# Fitting a nanobody to Maturase K

This site on Maturase K from Rotaria magnacalcarata mixes aromatic and aliphatic side chains with charged and polar groups. A binder must cover the greasy surfaces while compensating the polar ones for any water it displaces.

Target sequence, possibly a single domain: MINLCDISHFNLSGDGEQTSSIEHLILDNIRINLYHIYSIAPVLRTLDTIIDPYSVNHIKHNFPPEYLSKLSIKFFGHFNLSTMKQLLREITRLVHLTIVAYDIYNDIIDGFAWERILANIITFKFLFSFHESTWTQEPIELESFRTPFWLENKHWYIKYDRCTVSGFLLLYSIPYFNNTYPWVHIKGPIITKSTGPDIFSLSNINHLNVNYESPINTEILCRFTNLQRLEESLYRKERLFIDSRYCSLY

Starting nanobody, the first lead: QWQLVESGGGLVQAGGSLRLSCTASGFTVEPIWNAWYRQTAGNEREWVAFIHRDGIINYAKSVKGRFTISRDNAKNTVYLQMNSLKPEDTAVYYCATPVLDERLFQLFQYWGQGTPVTVSS

A model of the two together, with the target as the first chain:
């Protein structure tokens, strides 16, 4: 497994004839064309990367590595739903999928549309963040995520958080898997809906990264009932919370 | 490092106009969106207007048709033109933009200090 924050030691241009025997790749802080990775790492089994949605939407595809079974992608910006479907369908051995996406359009938040794509997926985790003004002003209906596929076959449950004052929206799988909550600094009441039991949705998180440059919304922090630590994301400072009554003070 | 500075607030008569500005500094990439919020005394902040890099613009129902948001990317400045002002528009106006923490790949919202607007009857 290689974490490539500095690509000077690894040729990722895609112009050379050289390929790598890398099976497990993590690319951090680098936005790269996914199809270039495919060409240089033909035996890849796991990939964790940040992708640029525009390069995927507009660039000629290469075929994915034959044994690619685990994909974790992060992106910022609009991603065409039909392109996402094509991307995932091409990875025929994919069984573990994680998607963290900020500033998406609402066409990707349709549970019916995902069922064929996710049929062979064993583990699906996601966090989608968007602003209501980039999609309809009406509340999100979760009914497309309440089909027998989601609830009975896969046992995949999701949660929707809406800050009615700021207009920010989160749609995410439960139990929560991320060590951050993108909107801890958003003021205002949070309206929540869920397709499954709420007992473990946020309770499995005992460590959360935050940005101390803005005031923290204590109402959001109180929802993490087993929270023990807050870490400042910019400076890696650690603050220990051992007493749940801290949330009531703010 | 990052800084948002609002300006253009003040006292205005009902039916009048003001133009608010929000200038950003210290940002290394173009913000994906900018928004204006306002906070009246004793209330939570409320969203007012939104402009996205892709050209999507939207407004709260209470200001639609009276307020116009725009952005000048060369100046890193977002504007809010407020026309036909009413006493209920009296508030502190804040601009906001997302900041991507690239180390953690996490989106945080950054706020200005606010600019007060008073609309007298």
């Amino acid at each position: 497994m290689i974490n490539l924050c500095d690509i000077s030691h690894f040729n990722l241009s895609g112009d050379g004839e050289q390929t790598s025997s890398i099976e497990h790749l993590i690319l951090d802080n680098i936005r790269i064309n996914l199809y270039h990775i495919y060409s240089i790492a033909p035996v890849l089994r796991t990939l964790d990367t940040i992708i640029d949605p525009y390069s995927v939407n507009h660039i000629k595809h290469n075929f994915p590595p034959e044994y690619l079974s685990k994909l974790s992608i992060k992106f910022f910006g609009h991603f065409n739903l039909s392109t996402m479907k094509q991307l995932l369908r091409e990875i025929t051995r994919l069984v573990h999928l994680t998607i963290v996406a900020y500033d998406i359009y609402n066409d990707i938040i349709d549970g019916f549309a995902w069922e064929r794509i996710l049929a062979n997926i064993i583990t699906f985790k996601f966090l989608f963040s968007f602003h209501e003004s980039t999609w309809t002003q009406e509340p999100i209906e979760l009914e497309s995520f309440r089909t027998p596929f989601w609830l009975e076959n896969k046992h995949w449950y999701i949660k929707y958080d809406r800050c009615t004052v700021s207009g920010f929206l989160l749609l995410y799988s439960i139990p929560y898997f991320n060590n951050t909550y993108p909107w801890v600094h958003i003021k205002g009441p949070i309206i929540t809906k869920s397709t499954g039991p709420d007992i473990f949705s946020l309770s499995n998180i005992n460590h959360l990264n935050v940005n101390y440059e803005s005031p923290i919304n204590t109402e959001i922090l109180c929802r993490f009932t087993n929270l023990q630590r807050l870490e400042e994301s910019l400076y890696r400072k650690e603050r220990l919370f051992i007493d749940s009554r801290y949330c009531s003070l703010y | 490092q990052w800084q948002l500075v609002e300006s253009g607030g003040g006292l205005v008569q009902a039916g009048g106009s003001l133009r608010l500005s929000c200038t950003a500094s210290g940002f290394t990439v173009e913000p994906i969106w900018n928004a204006w919020y306002r906070q009246t005394a004793g209330n939570e902040r409320e969203w007012v207007a939104f402009i996205h890099r892709d050209g999507i613009i939207n407004y709260a129902k209470s200001v639609k048709g009276r307020f116009t948001i725009s952005r000048d990317n060369a100046k890193n400045t977002v504007y809010l033109q407020m026309n036909s002002l009413k006493p209920e528009d009296t508030a502190v106006y804040y601009c906001a933009t997302p900041v991507l923490d690239e180390r953690l790949f996490q989106l945080f919202q950054y706020w200005g200090q606010g600019t007060p607007v008073t609309v007298s009857s």

Every structure here is modelled, and every outcome comes from comparing predicted interfaces rather than from measurement.

## Round 1: L104R/F105R

Problem: What happens when two hydrophobic CDR3 residues become arginine?

Solution: L104R/F105R is predicted to bind far worse and is discarded. In the lead, L104 meets target N209 and S233, while F105 nestles among target I50, K74, F75, V100 and Y102. The variant cannot be placed reliably, so its contacts are unknown, but that largely nonpolar pocket probably accommodates charge poorly.

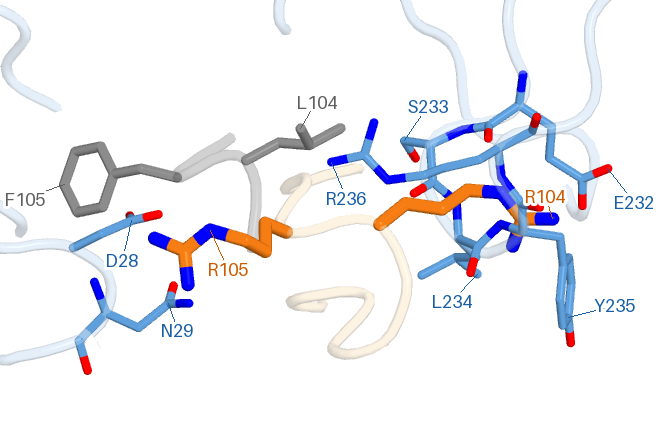
L104R/F105R is overlaid on the earlier pose near target N29, S233 and L234, with old side chains gray, new ones orange and target residues blue. In every panel, a dashed line is a polar contact in that particular model; only those that persist from model to model count as bonds in the text.

## Round 2: L104T/L107M

Problem: Can threonine and methionine replace two CDR3 leucines?

Solution: L104T/L107M leaves predicted binding about the same, so the lead stands. T104 only grazes the target. M107 keeps target Y102, trades F76 and W183 for F168 and I186, and adds a backbone hydrogen bond to P182. Gains and losses may cancel.

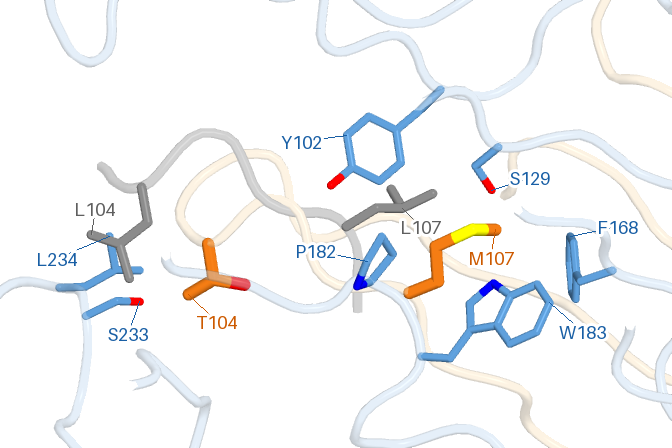
L104T/L107M is shown with target Y102, F168, P182 and S233.

## Round 3: E102D/L104I

Problem: Do two conservative CDR3 substitutions matter?

Solution: E102D/L104I is predicted to bind better and becomes the current lead. The shorter D102 preserves the salt bridge to target R31. I104 retains target N209 and S233 and adds T180 and V210. Its branching near the backbone may fit more snugly, though neither substitution is tested alone.

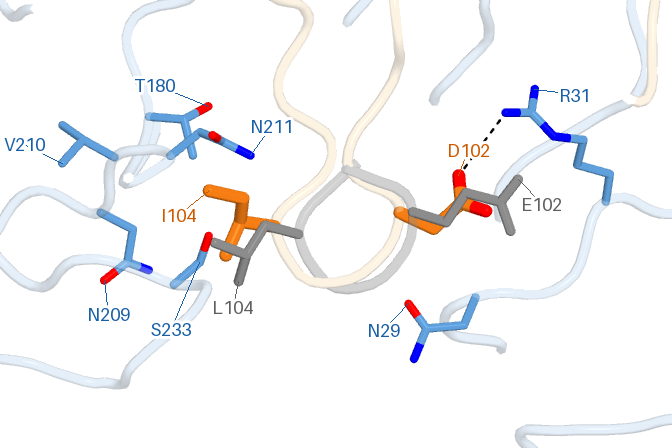
E102D/L104I appears beside target R31, T180, N209 and V210.

## Round 4: F50L/Q109I

Problem: How do aliphatic replacements in CDR2 and CDR3 fare?

Solution: Predicted binding hardly changes with F50L/Q109I, which is not kept. I109 adds target I186 to glutamine's contact with F168. L50 holds target H131 but loses S133 and T134, and binder W47 loses its backbone hydrogen bond to target V165, possibly offsetting that gain.

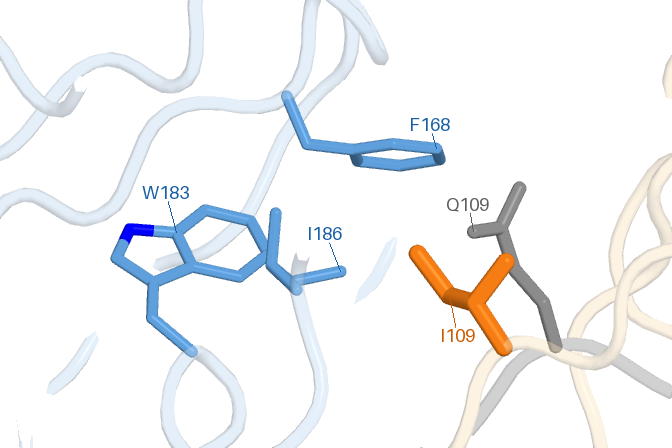
Q109I is drawn with target F168, W183 and I186.

## Round 5: I32Y/Q109L

Problem: What follows from tyrosine in CDR1 and leucine in CDR3?

Solution: I32Y/Q109L is predicted to boost binding and is carried forward. L109 touches target I186 as well as F168, nonpolar neighbors that plausibly suit leucine better than glutamine. Y32 keeps target F76 but leaves D103, while binder W47 gains a hydrogen bond to target E132. Neither substitution can claim sole credit.

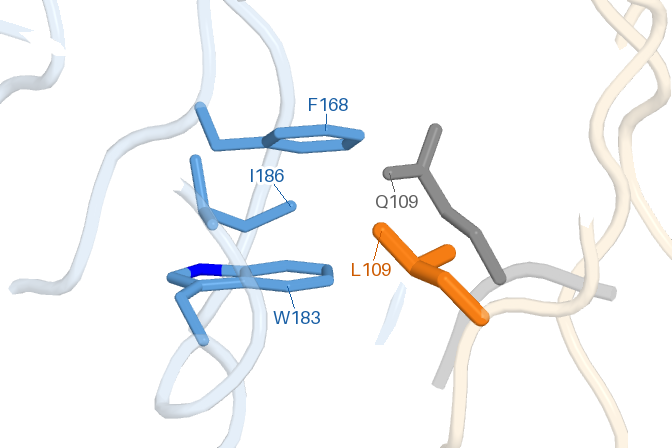
Q109L is seen among target F168, W183 and I186.

## Round 6: D102E/F105G

Problem: What if CDR3 regains glutamate and swaps a ring for glycine?

Solution: D102E/F105G is a far poorer predicted binder and is dropped. E102 still pairs with target R31, but G105 merely brushes the pocket that phenylalanine fills and loses the backbone hydrogen bond to target Y102. The vacated pocket is probably the larger cost.

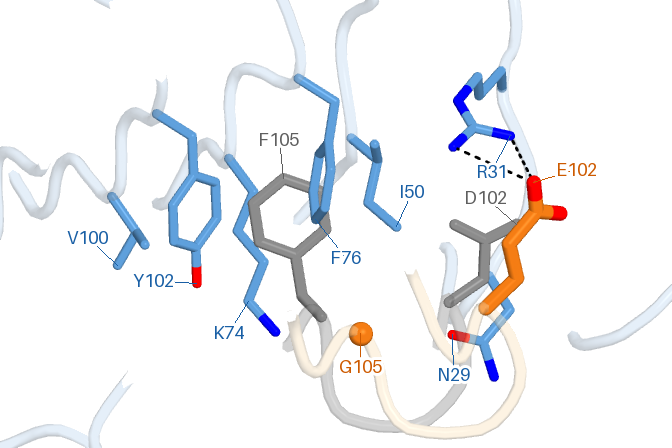
D102E/F105G is shown with target R31, I50, K74 and Y102.

## Round 7: R53H/F108G

Problem: How do smaller residues at these CDR2 and CDR3 positions perform?

Solution: R53H/F108G is predicted to diminish binding, so the current lead stays. H53 loses arginine's salt bridge to target D52 and only skims Y54. G108 has no ring to rest against target N211. Either loss could be responsible.

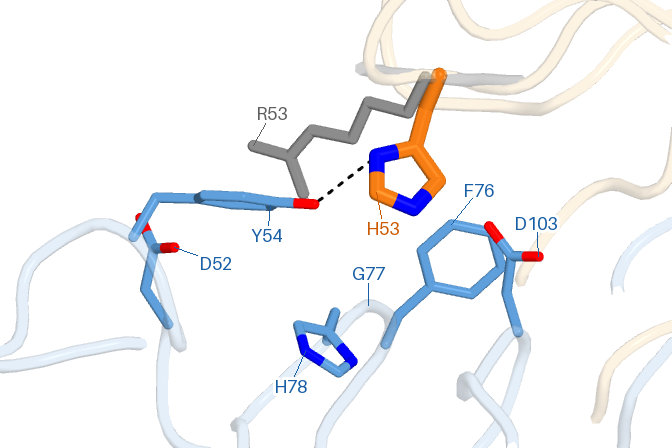
R53H appears near target D52, Y54 and H78.

## Round 8: D54R/R103M

Problem: What comes of reversing a CDR2 charge and removing one in CDR3?

Solution: D54R/R103M is predicted to bind much worse and is set aside. R54 lies against target Y54 and H78, giving up aspartate's hydrogen bond to Y105, perhaps because arginine's side chain cannot accept one. Binder position 103 shifts from target L234 to N29, which may also contribute.

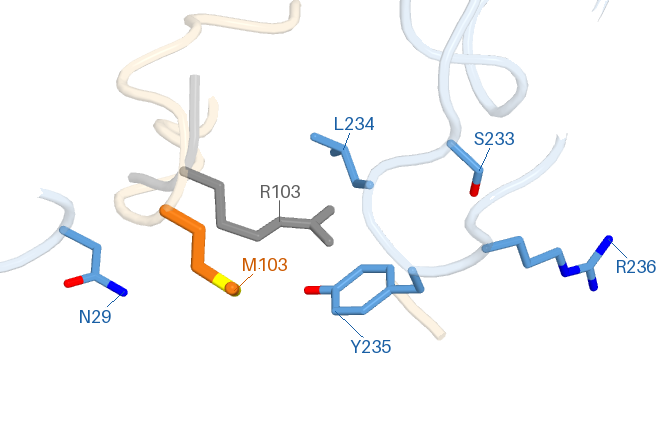
R103M is drawn with target N29, S233 and L234.

## Round 9: F105W/L107F

Problem: What do larger hydrophobic residues do in CDR3?

Solution: F105W/L107F makes a poorer predicted binder and is rejected. F107 meets target F76 and Y102 just as leucine does. W105 loses target V100 and the backbone hydrogen bond to Y102, suggesting that the bulkier ring seats less well.

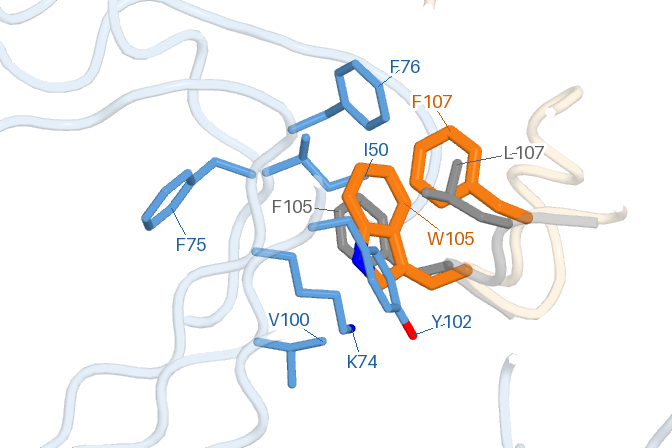
F105W/L107F is seen among target I50, F76, V100 and Y102.

## Round 10: L107D/Y110Q

Problem: How does a more polar CDR3 compare?

Solution: L107D/Y110Q is predicted to diminish binding sharply and is not retained. Leucine's packing against target F76 and Y102 gives way to glancing contacts, and a carboxylate is probably costly beside those rings. Binder position 110 loses only a faint touch on target E213.

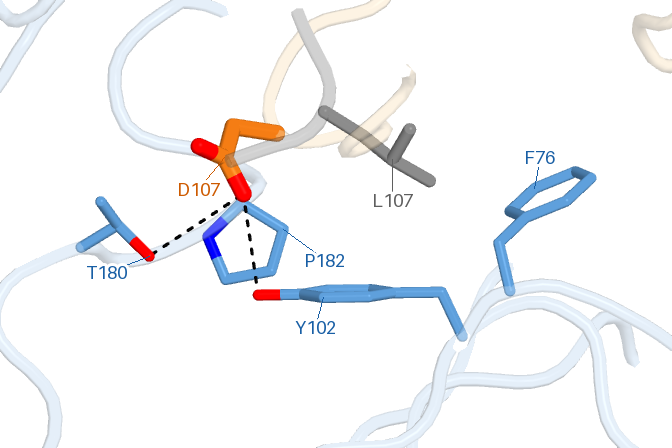
L107D is shown beside target F76, Y102 and P182.

## Round 11: Y32L/P98Y

Problem: What if CDR1 loses a tyrosine and CDR3 gains one?

Solution: Y32L/P98Y is predicted to bind far worse, leaving the current lead in place. L32 keeps target F76 and adds D103, whereas Y98 exchanges proline's contact with target F76 for F168. Binder D54 also loses its hydrogen bond to target Y105. Replacing the compact, rigid proline may disturb neighboring loops.

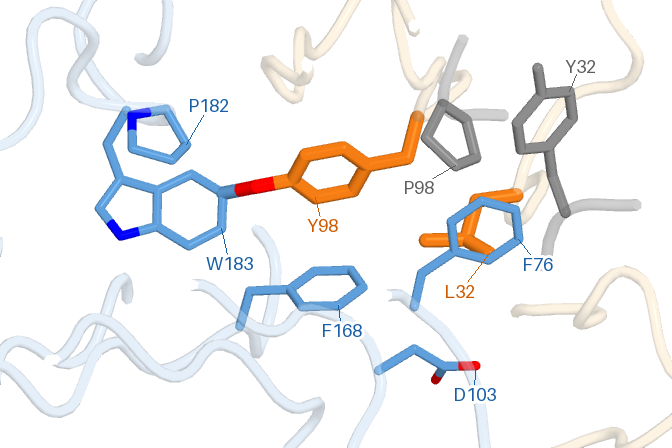
Y32L/P98Y appears with target F76, D103 and F168.

## Round 12: Q106R/L107I

Problem: How do arginine and isoleucine fare side by side in CDR3?

Solution: Q106R/L107I is a poorer predicted binder and goes no further. R106 keeps target T180, reaches N209 and hydrogen-bonds to S233, while I107 retains leucine's partners. However, binder R103 loses target L234, I104 loses target T180, and F105 loses its hydrogen bond to target Y102. These losses may outweigh the additions.

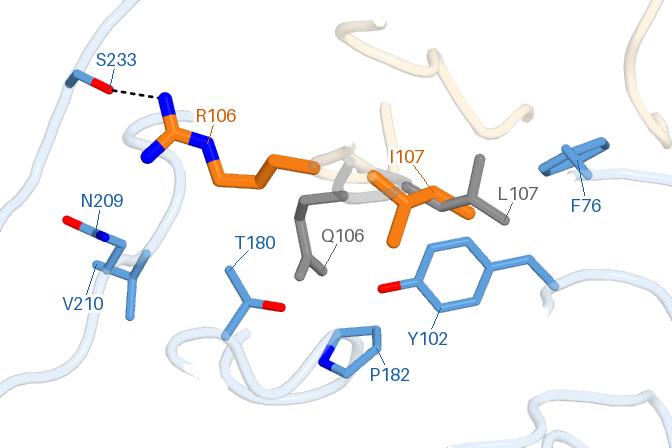
Q106R/L107I is drawn with target Y102, T180, N209 and S233.

## Round 13: F50V/I104M

Problem: What is the effect of valine in CDR2 with methionine in CDR3?

Solution: F50V/I104M is predicted to bind worse and is discarded. Phenylalanine leans on target H131 and F168, but the smaller valine scarcely reaches H131. M104 keeps target N209 and S233 while losing T180. Looser packing at either position could explain the result.

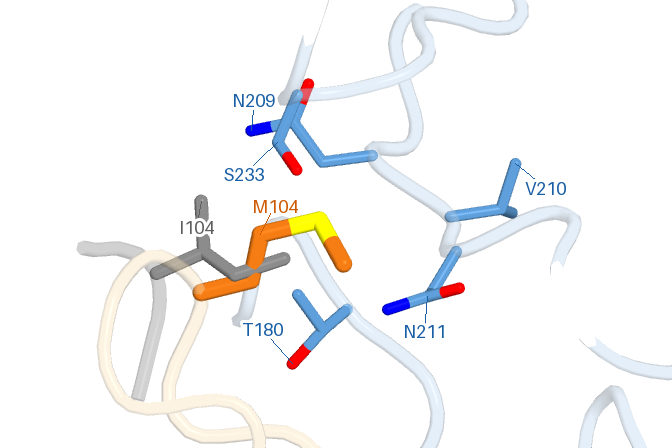
I104M is shown near target T180, N209 and S233.

## Round 14: R103Q/L109Y

Problem: How does CDR3 respond to glutamine and tyrosine?

Solution: R103Q/L109Y is predicted to diminish binding, and the current lead holds. Q103 moves from target L234 to Y235, and binder I104 loses target T180. Y109 keeps target F168 and I186 and adds a hydrogen bond to the S166 backbone, so the contacts offer no clear explanation.

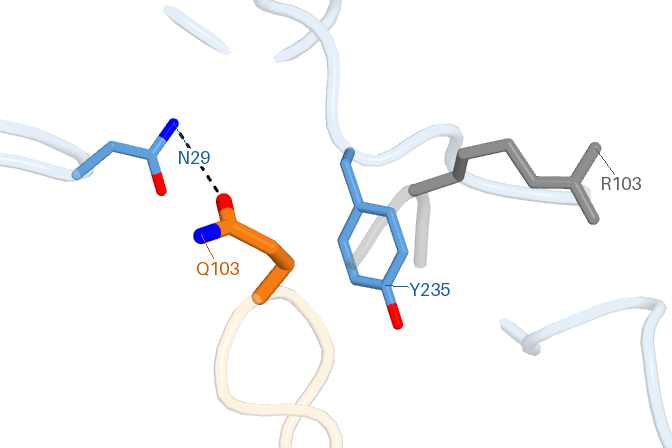
R103Q is seen near target N29 and Y235, with the old binder overlaid on the new pose.

## Round 15: Y32I/F108Y

Problem: What if CDR1 returns to isoleucine and a CDR3 ring gains a hydroxyl?

Solution: Y32I/F108Y is a better predicted binder and takes the lead. I32 keeps target F76 and regains D103. Y108 holds target N211 and extends to E213, polar neighbors that may suit its hydroxyl. The separate contributions remain unresolved.

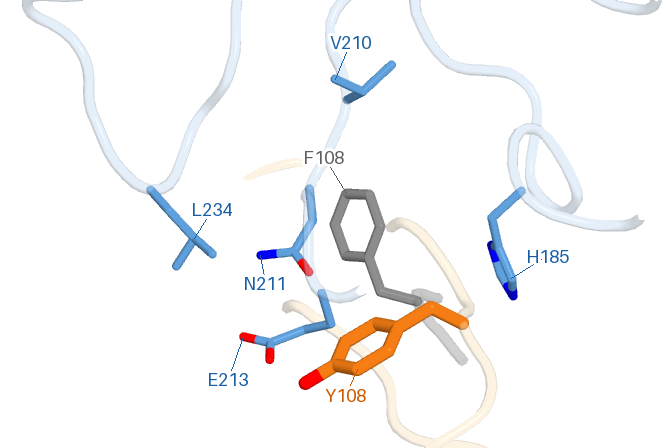
F108Y appears beside target H185, N211 and E213.

## What this target wants

The best design overall carries E102D/L104I/F108Y/Q109L and is predicted to bind far better than the start.

Final sequence: QWQLVESGGGLVQAGGSLRLSCTASGFTVEPIWNAWYRQTAGNEREWVAFIHRDGIINYAKSVKGRFTISRDNAKNTVYLQMNSLKPEDTAVYYCATPVLDDRIFQLYLYWGQGTPVTVSS

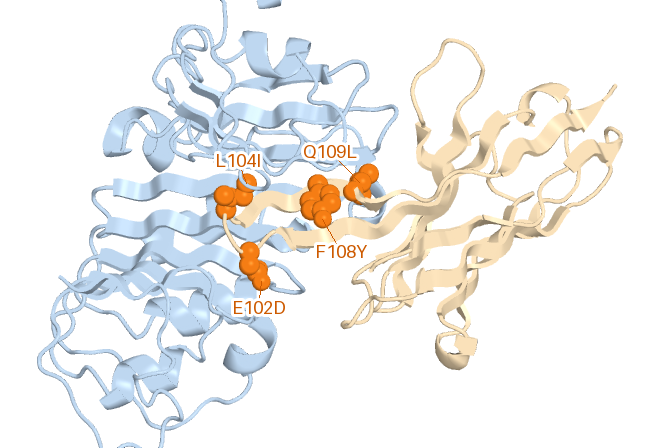
The final complex shows the target in pale blue and the binder in pale orange, with E102D/L104I/F108Y/Q109L as orange spheres.

Because substitutions come in pairs, preferences at single positions are inferences. The predictions favor a hydrophobic CDR3 core: F105 in the pocket around target V100 and Y102, I104 against target T180 and N209, a nonpolar residue such as L107 beside target Y102, and L109 on target F168.

Around that core, they favor D102 paired with target R31, R103 along target L234, Q106 by target T180 and Y108 near target E213. Binder P98 and I32 cover target F76, although tyrosine is also tolerated at position 32. In CDR2, the preferred combination keeps aromatic F50, basic R53 and a hydrogen-bond acceptor, D54, facing target Y105.

The predictions disfavor charge in the hydrophobic core, glycine or tryptophan at binder position 105, a bulky replacement for P98, and new contacts made at the expense of neighboring ones.